Client: The target is the META domain-containing protein from Dokdonia sp. Hel1_53, possibly just one domain of it, and the binder is a 112-residue nanobody. Both chains are numbered sequentially, not by an antibody scheme. How does the starting design sit?

Target sequence: MGPRFAGYFTITQLGDKTLMTNRPTFNIDNQLRRIQGFAGCNTYNAAFTEGGGKLEIVAPLATKKACADGMDIEQKFTEALPKVNAFTIEKNILILFDKERNVLLKAKPTDI

Starting design: EVQLVESGGGLVQAGGSLRLSCVASGITIEDNIMAWYRQPPGNERDWVATILDDRTQYADSVKGRFTVSRDNAKNTLYLQMNSLEPEDTATYYCWDNDNGIWGQGTLVTVSS

Here is the predicted structure of the unmutated complex.
Amino acid sequence: MGPRFAGYFTITQLGDKTLMTNRPTFNIDNQLRRIQGFAGCNTYNAAFTEGGGKLEIVAPLATKKACADGMDIEQKFTEALPKVNAFTIEKNILILFDKERNVLLKAKPTDI
Amino acid sequence: EVQLVESGGGLVQAGGSLRLSCVASGITIEDNIMAWYRQPPGNERDWVATILDDRTQYADSVKGRFTVSRDNAKNTLYLQMNSLEPEDTATYYCWDNDNGIWGQGTLVTVSS
Repeated sequence: MGPRFAGYFTITQLGDKTLMTNRPTFNIDNQLRRIQGFAGCNTYNAAFTEGGGKLEIVAPLATKKACADGMDIEQKFTEALPKVNAFTIEKNILILFDKERNVLLKAKPTDI
Repeated sequence: EVQLVESGGGLVQAGGSLRLSCVASGITIEDNIMAWYRQPPGNERDWVATILDDRTQYADSVKGRFTVSRDNAKNTLYLQMNSLEPEDTATYYCWDNDNGIWGQGTLVTVSS
């Protein structure tokens, strides 16, 4: 039985770019089937379904403030969410994939 | 200090209506993603509804019967619950997505 889509993660790679600042986060509650977090500037919330390593993120909402930094990261993150088709969590590293198994993003556990 | 305080719960007959309120203090909720969750007795907490500006989302089990809204002048979130069923019996919680804050809950009991 594979890991459930759950936990607290900070994105370190988005597409082919390593992120140094304004890192989006995933706060994943598998019981509630909800994701909440930081998207680069704004906060967001979304629902998800998952089973057998498949993952669909649905109906995201995000706040609409303007920031001096992070808007480009947020745009790329937001554009990635509807492409998500699958995930893995191995050695506490979260990786999201599109339906063609291209890596959309990688994330490490959030420091507390 | 940030607080969310729910009210309006109580005992109601099936087919009846209630309006829940969630008053926020210490923050302004106008620009935040706000949500209602509920916890039925002996069960886990479930998502009910989410609002951001004029955009709303509902769990399938409550669509057409429940309406989330807010009054920004009063810094208050509402849940209008119509056509109540015994299965709607739960403690209802207000959630501020952007600050990660739960209210203390208000109990709704729906009897036949």

Consultant: All of this is computed: the structures are models, and every effect on binding is a prediction, not a measurement. In the model, the binder covers a target strand around Y44 and N45 and a loop from A59 to K64. From CDR1, I33 packs on target Y44, N45, L61, A62 and T63. From CDR2, T50, L52 and R55 pack on target L61, with L52 also reaching A62 and T63, while Q57 hydrogen-bonds to the backbone of A59. From CDR3, N97 hydrogen-bonds to target N45 and the backbone of Y44, and D98 to T43. Framework residues Y37, E44, R45 and W47 touch target Q31, L32 and R34.

Client: Take a double mutation in CDR1: T to N at position 28 and N to D at position 32. What does it do?

Consultant: Predicted binding is unchanged, so the starting design remains the best. T28 has no steady target contact, and neither does N28. N32 only grazes target T63, and D32 loses even that. The hydrogen bond from the binder's E44 to target Q31 also disappears, apparently at no predicted cost.

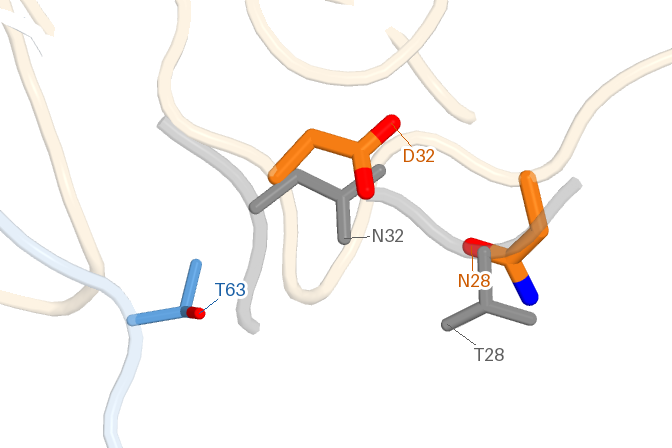
T to N at position 28 and N to D at position 32, near target T63, with old side chains gray, new ones orange and the target blue. Only one of the repeated predictions is pictured each time, with dashes for its possible hydrogen bonds; the text goes by what most predictions agree on, which may be fewer bonds.

Client: And D to E at position 31, also in CDR1?

Consultant: No real change in predicted affinity, and the mutation is not kept. Both side chains are acidic, and each makes only slight contact with target T63. The E44 bond to target Q31 is lost here too, again without a predicted penalty.

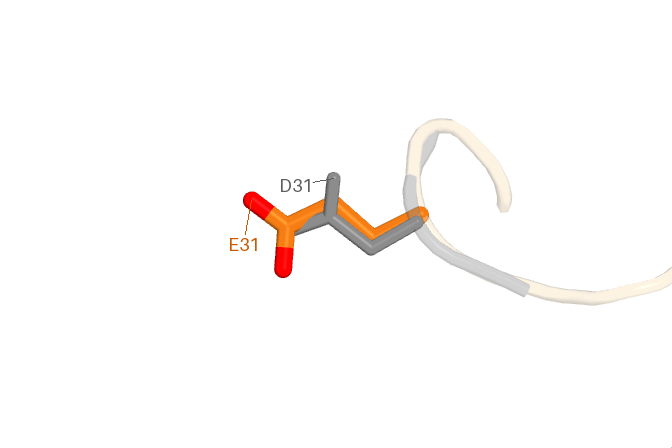
D to E at position 31, with no target residue close enough to be drawn.

Client: In CDR3, what about N to R at position 97?

Consultant: This mutation is predicted to weaken binding, so N97 stays. The asparagine hydrogen-bonds to target N45 and to the backbone of Y44, and packs on N45. With arginine, the model finds no placement it trusts. Probably the longer, charged side chain does not fit where a small polar one did.

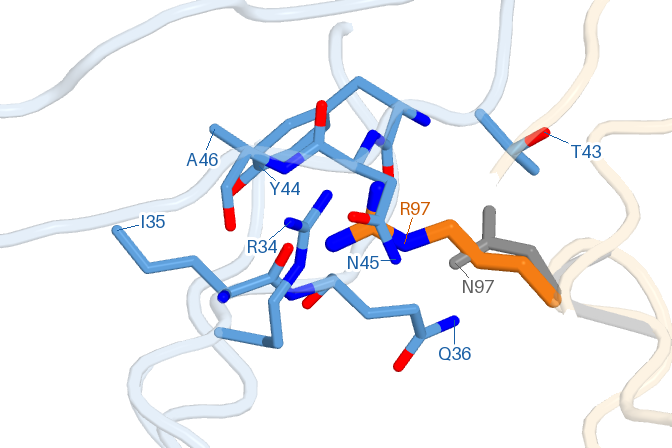
N to R at position 97, laid onto the earlier pose, near target Y44 and N45.

Client: I to P at position 33, in CDR1?

Consultant: It is predicted to impair binding and is dropped. I33 packs on five target residues, from Y44 and N45 to L61, A62 and T63, and the proline variant has no reliable pose. Proline is smaller and more rigid, so it likely cannot replace that packing.

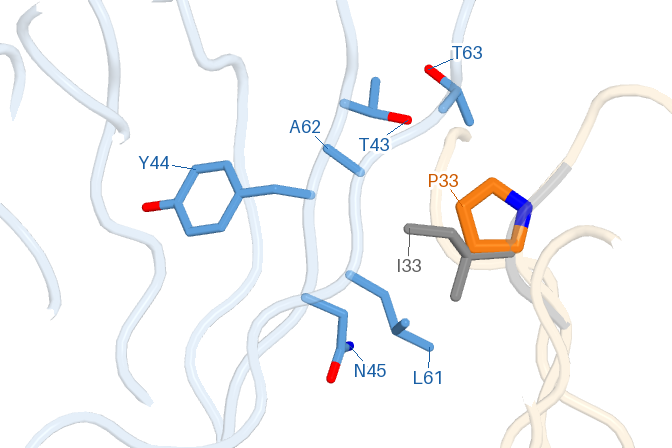
I to P at position 33, laid onto the earlier pose, near target Y44, L61 and T63.

Client: Q to W at position 57, at the far end of CDR2?

Consultant: Predicted binding is reduced, and Q57 is retained. The glutamine side chain hydrogen-bonds to the backbone of target A59 and packs on L61. Tryptophan is much bulkier and less polar, which probably costs that bond; the model offers no dependable pose to check.

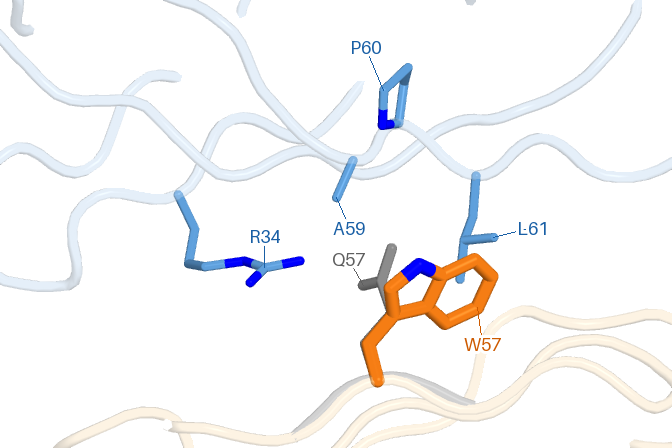
Q to W at position 57, laid onto the earlier pose, near target A59, P60 and L61.

Client: L to W at position 52, in the middle of CDR2?

Consultant: Predicted affinity decreases, so the leucine stays. L52 packs on target L61, A62 and T63. The tryptophan variant has no confident placement, perhaps because so large a ring system crowds this spot.

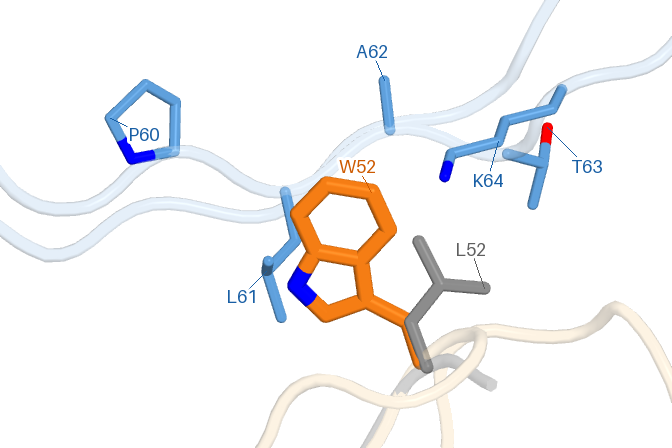
L to W at position 52, laid onto the earlier pose, near target L61, A62 and T63.

Client: Two CDR2 mutations together: T to E at position 50 and R to T at position 55?

Consultant: The pair is predicted to diminish binding, and neither is adopted. T50 and R55 both pack on target L61. A charged glutamate is a poor match for that greasy leucine, and threonine is shorter than arginine, but the two effects cannot be separated.

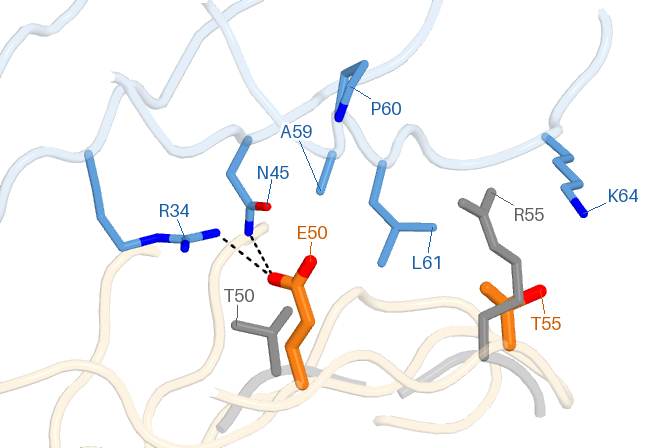
T to E at position 50 and R to T at position 55, near target A59, P60 and L61.

Client: Back to position 52, this time L to Y?

Consultant: This one is predicted to strengthen binding, and it becomes the best design so far. Y52 keeps the packing on target L61, A62 and T63, adds K64, and hydrogen-bonds to the backbone of K64. The likely gain is an aromatic ring that also carries a polar group. I33 gives up its contact with target N45, which seems a minor loss.

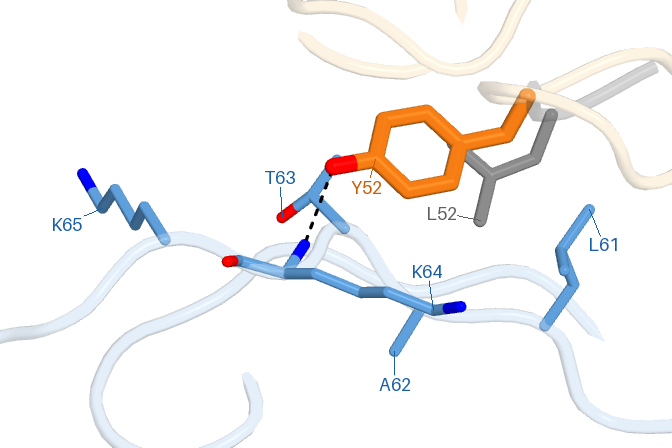
L to Y at position 52, near target L61, A62, T63 and K64.

Client: On that Y52 design, T to I at position 56, in CDR2?

Consultant: Predicted binding is unchanged, and T56 stays. Neither side chain has a steady contact with the target, so there is little here for the swap to alter.

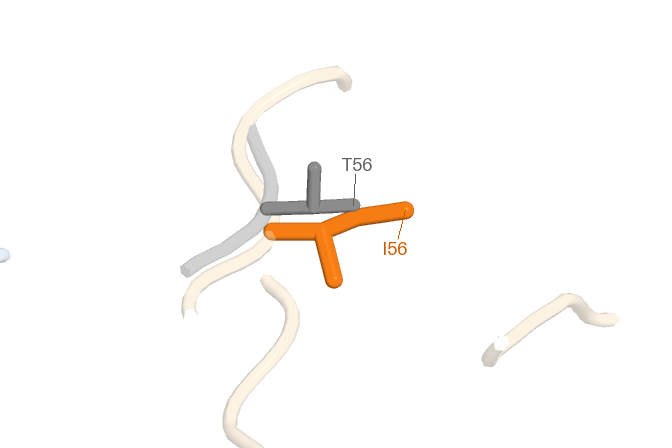
T to I at position 56, with no target residue close enough to be drawn.

Client: N to D at position 32, now as a single mutation?

Consultant: It is predicted to weaken binding by a large margin, so it is left out. The contacts do not explain this: N32 has no steady target contact in this design, and the variant has no trustworthy pose. The same mutation, paired with N28, was neutral on the starting design.

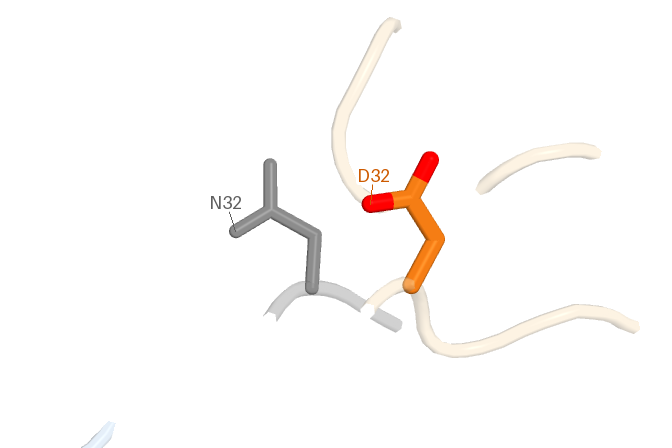
N to D at position 32, with no target residue close enough to be drawn.

Client: I to V at position 33, a more conservative change in CDR1?

Consultant: Predicted affinity decreases sharply, and I33 is kept. It packs on target Y44, L61, A62 and T63. Valine is just as greasy but slightly smaller, so packing may suffer, though that is a thin explanation for so large a drop. The model loses a confident pose.

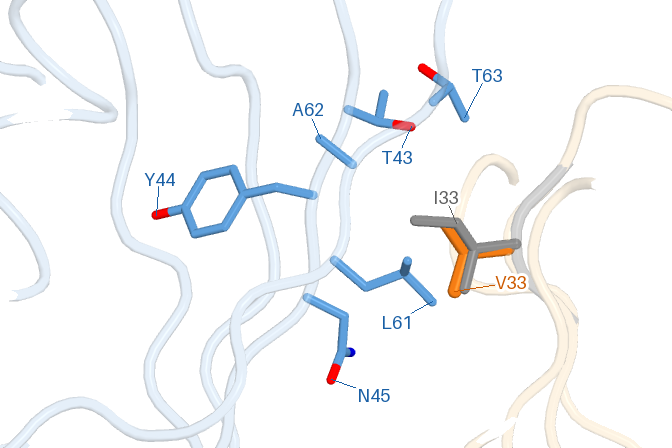
I to V at position 33, laid onto the earlier pose, near target Y44, L61 and T63.

Client: A triple: T to L at position 50, Y to R at position 52 and W to P at position 95?

Consultant: The triple variant is predicted to impair binding severely, and none of it is carried forward. T50 makes only light contact with target R34 and L61, whereas Y52 packs on four loop residues and bonds to the K64 backbone. W95, in CDR3, packs on target Q36. Arginine would put positive charge near the lysine, one plausible problem, but no single mutation can be blamed.

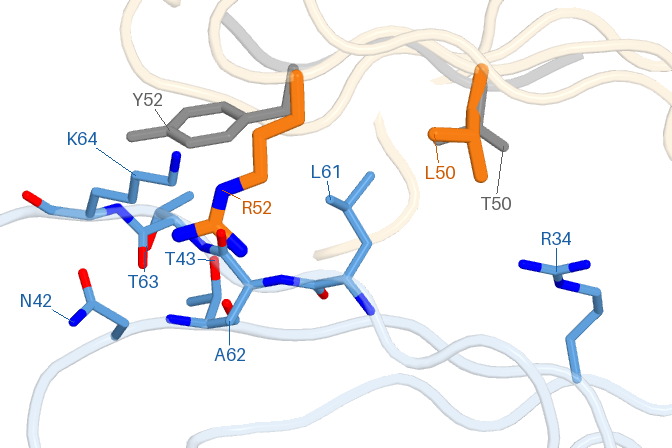
T to L at position 50 and Y to R at position 52, laid onto the earlier pose, near target R34, L61 and K64.

Client: Y back to L at position 52, together with D to E at position 98 in CDR3?

Consultant: Predicted binding is reduced, so Y52 and D98 remain. L52 still packs on target L61, A62 and T63 but loses both contacts with K64. E98 keeps the hydrogen bond to target T43 without the packing. Losing the tyrosine's extra contacts probably matters, though this pair does not isolate it.

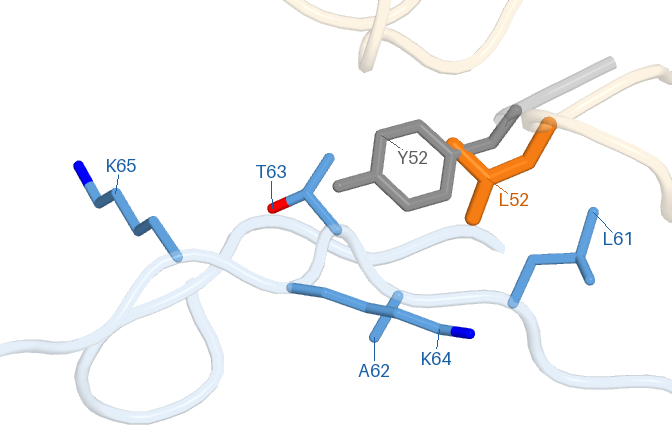
Y to L at position 52, near target L61, A62, T63 and K64.

Client: I to T at position 33, W to F at position 95 and D to G at position 98?

Consultant: Together they are predicted to weaken binding greatly, and all three are discarded. I33 packs on target Y44 and the loop, W95 on Q36, and D98 bonds to T43. Threonine is smaller and more polar than isoleucine, so lost packing may contribute, but the shares are unknown.

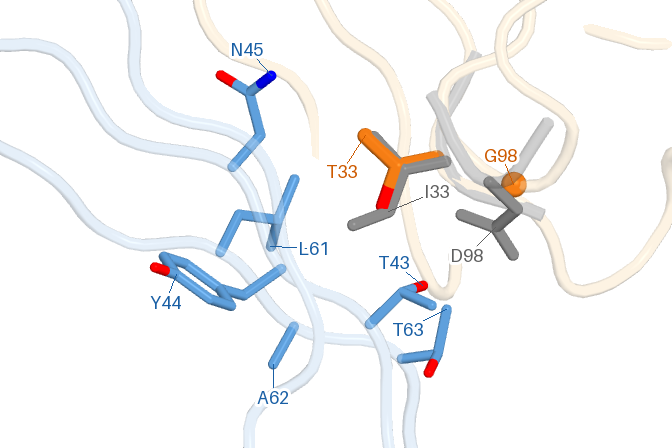
I to T at position 33 and D to G at position 98, laid onto the earlier pose, near target T43, Y44 and L61.

Client: T to N at position 28 and N to D at position 32 again, now with G to R at position 100 in CDR3?

Consultant: This variant is predicted to improve binding, and all three mutations join the best design so far. N28 and D32 have no steady target contact, while R100 packs on target Q36, where glycine had no side chain to offer. That new contact is the likeliest source of the gain, though arginine was not tested alone.

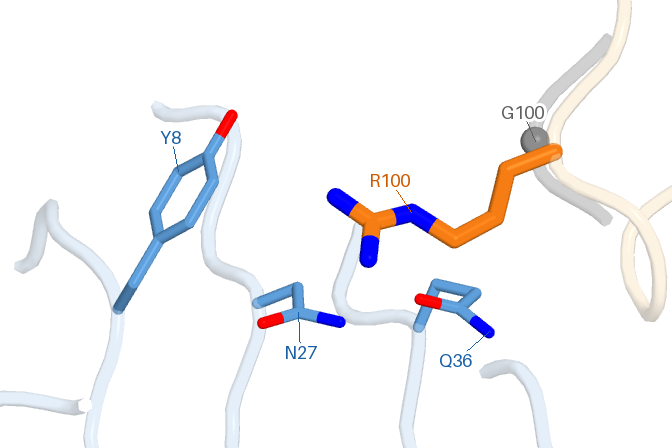
G to R at position 100, near target Y8, N27 and Q36.

Client: I to F at position 33, Y to F at position 52 and N to G at position 97?

Consultant: Predicted affinity falls steeply, and the best design stands. F52 lacks the hydroxyl of Y52, and G97 has no side chain to bond to target N45 or the Y44 backbone. Lost polar contacts are a reasonable suspicion, but the larger F33 changes too, so the cause stays open.

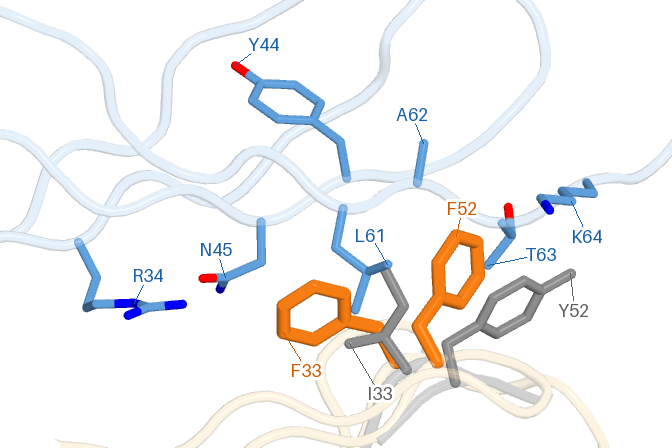
I to F at position 33 and Y to F at position 52, laid onto the earlier pose, near target Y44, L61 and K64.

Client: T to L at position 50 with D to G at position 98?

Consultant: The pair is predicted to boost binding strongly, and both mutations are kept. T50 only brushes target R34 and L61; L50 packs on N45 and L61. G98 gives up the hydrogen bond to target T43, leaving a light touch on T43 and Q36. Better greasy packing from leucine probably helps, but glycine's share is unknown.

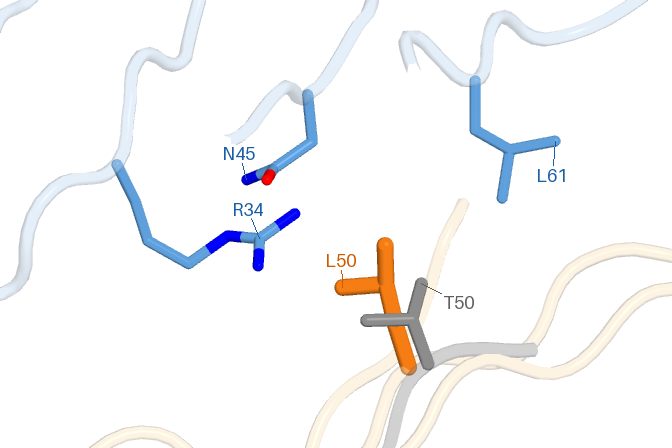
T to L at position 50, near target R34, N45 and L61.

Client: Y to H at position 52 with N to A at position 97?

Consultant: Binding is predicted to weaken drastically, so both are rejected. Alanine cannot make N97's side-chain hydrogen bonds to target N45 and the Y44 backbone, and histidine replaces a tyrosine that packs on L61 through K64. Either could hurt; the pair does not say which.

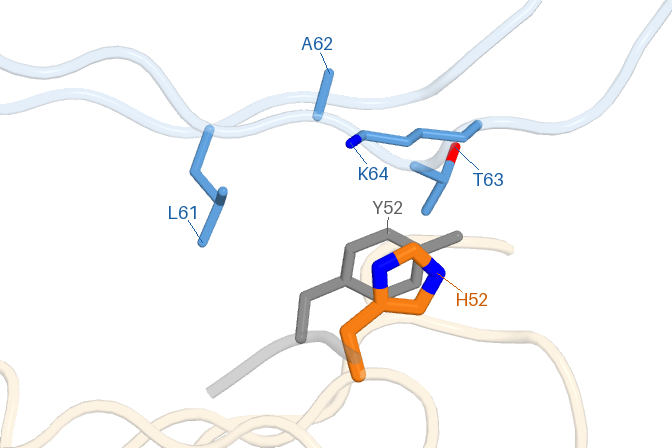
Y to H at position 52, near target L61, A62, T63 and K64.

Client: Y to L at position 52, alone?

Consultant: It is predicted to diminish binding, and Y52 stays. L52 packs only on target L61 and T63, losing A62 and both K64 contacts, and I33 loses T63. With nothing else mutated, this supports the tyrosine's value directly.

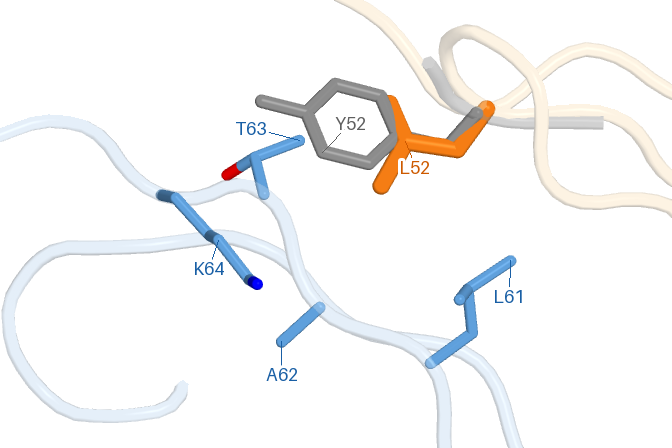
Y to L at position 52, near target L61, A62, T63 and K64.

Client: Which design is the overall best, then?

Consultant: The one with N28, D32, L50, Y52, G98 and R100, whose predicted binding is far stronger than the starting design's.

Final design: EVQLVESGGGLVQAGGSLRLSCVASGINIEDDIMAWYRQPPGNERDWVALIYDDRTQYADSVKGRFTVSRDNAKNTLYLQMNSLEPEDTATYYCWDNGNRIWGQGTLVTVSS

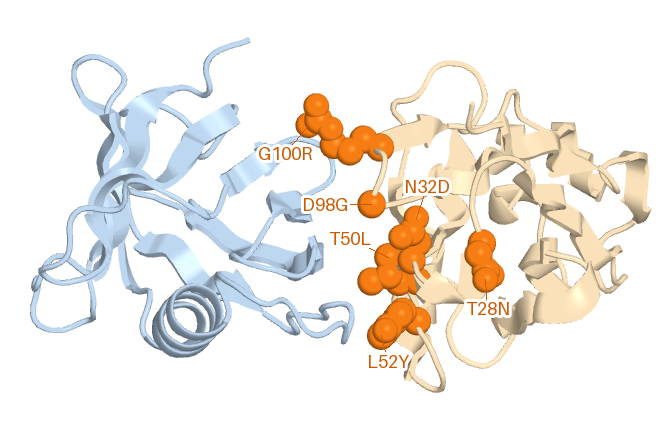
The whole final complex, target pale blue and binder pale orange, with the side chains that differ from the start as orange spheres.

Client: What does this target want from a binder?

Consultant: The predictions favor a greasy patch framed by precise polar contacts. At position 33, keep isoleucine against target Y44 and the L61 to T63 loop: proline and valine each fail alone, and threonine and phenylalanine fail in combinations. At position 52, favor tyrosine, which packs along the loop and bonds to the K64 backbone; leucine is weaker and tryptophan failed on the starting design. Position 50 appears to suit leucine, against target N45 and L61, though its success came with G98.

Keep N97 for target N45 and the Y44 backbone, and Q57 for the A59 backbone; large replacements at either are predicted to hurt. An arginine at position 100 looks useful against target Q36, with the doubt that it arrived alongside two other mutations. The D98 bond to target T43 seems dispensable, at least beside L50. Avoid judging position 32 by contacts alone: aspartate there is predicted to be harmful in one design and tolerated in others.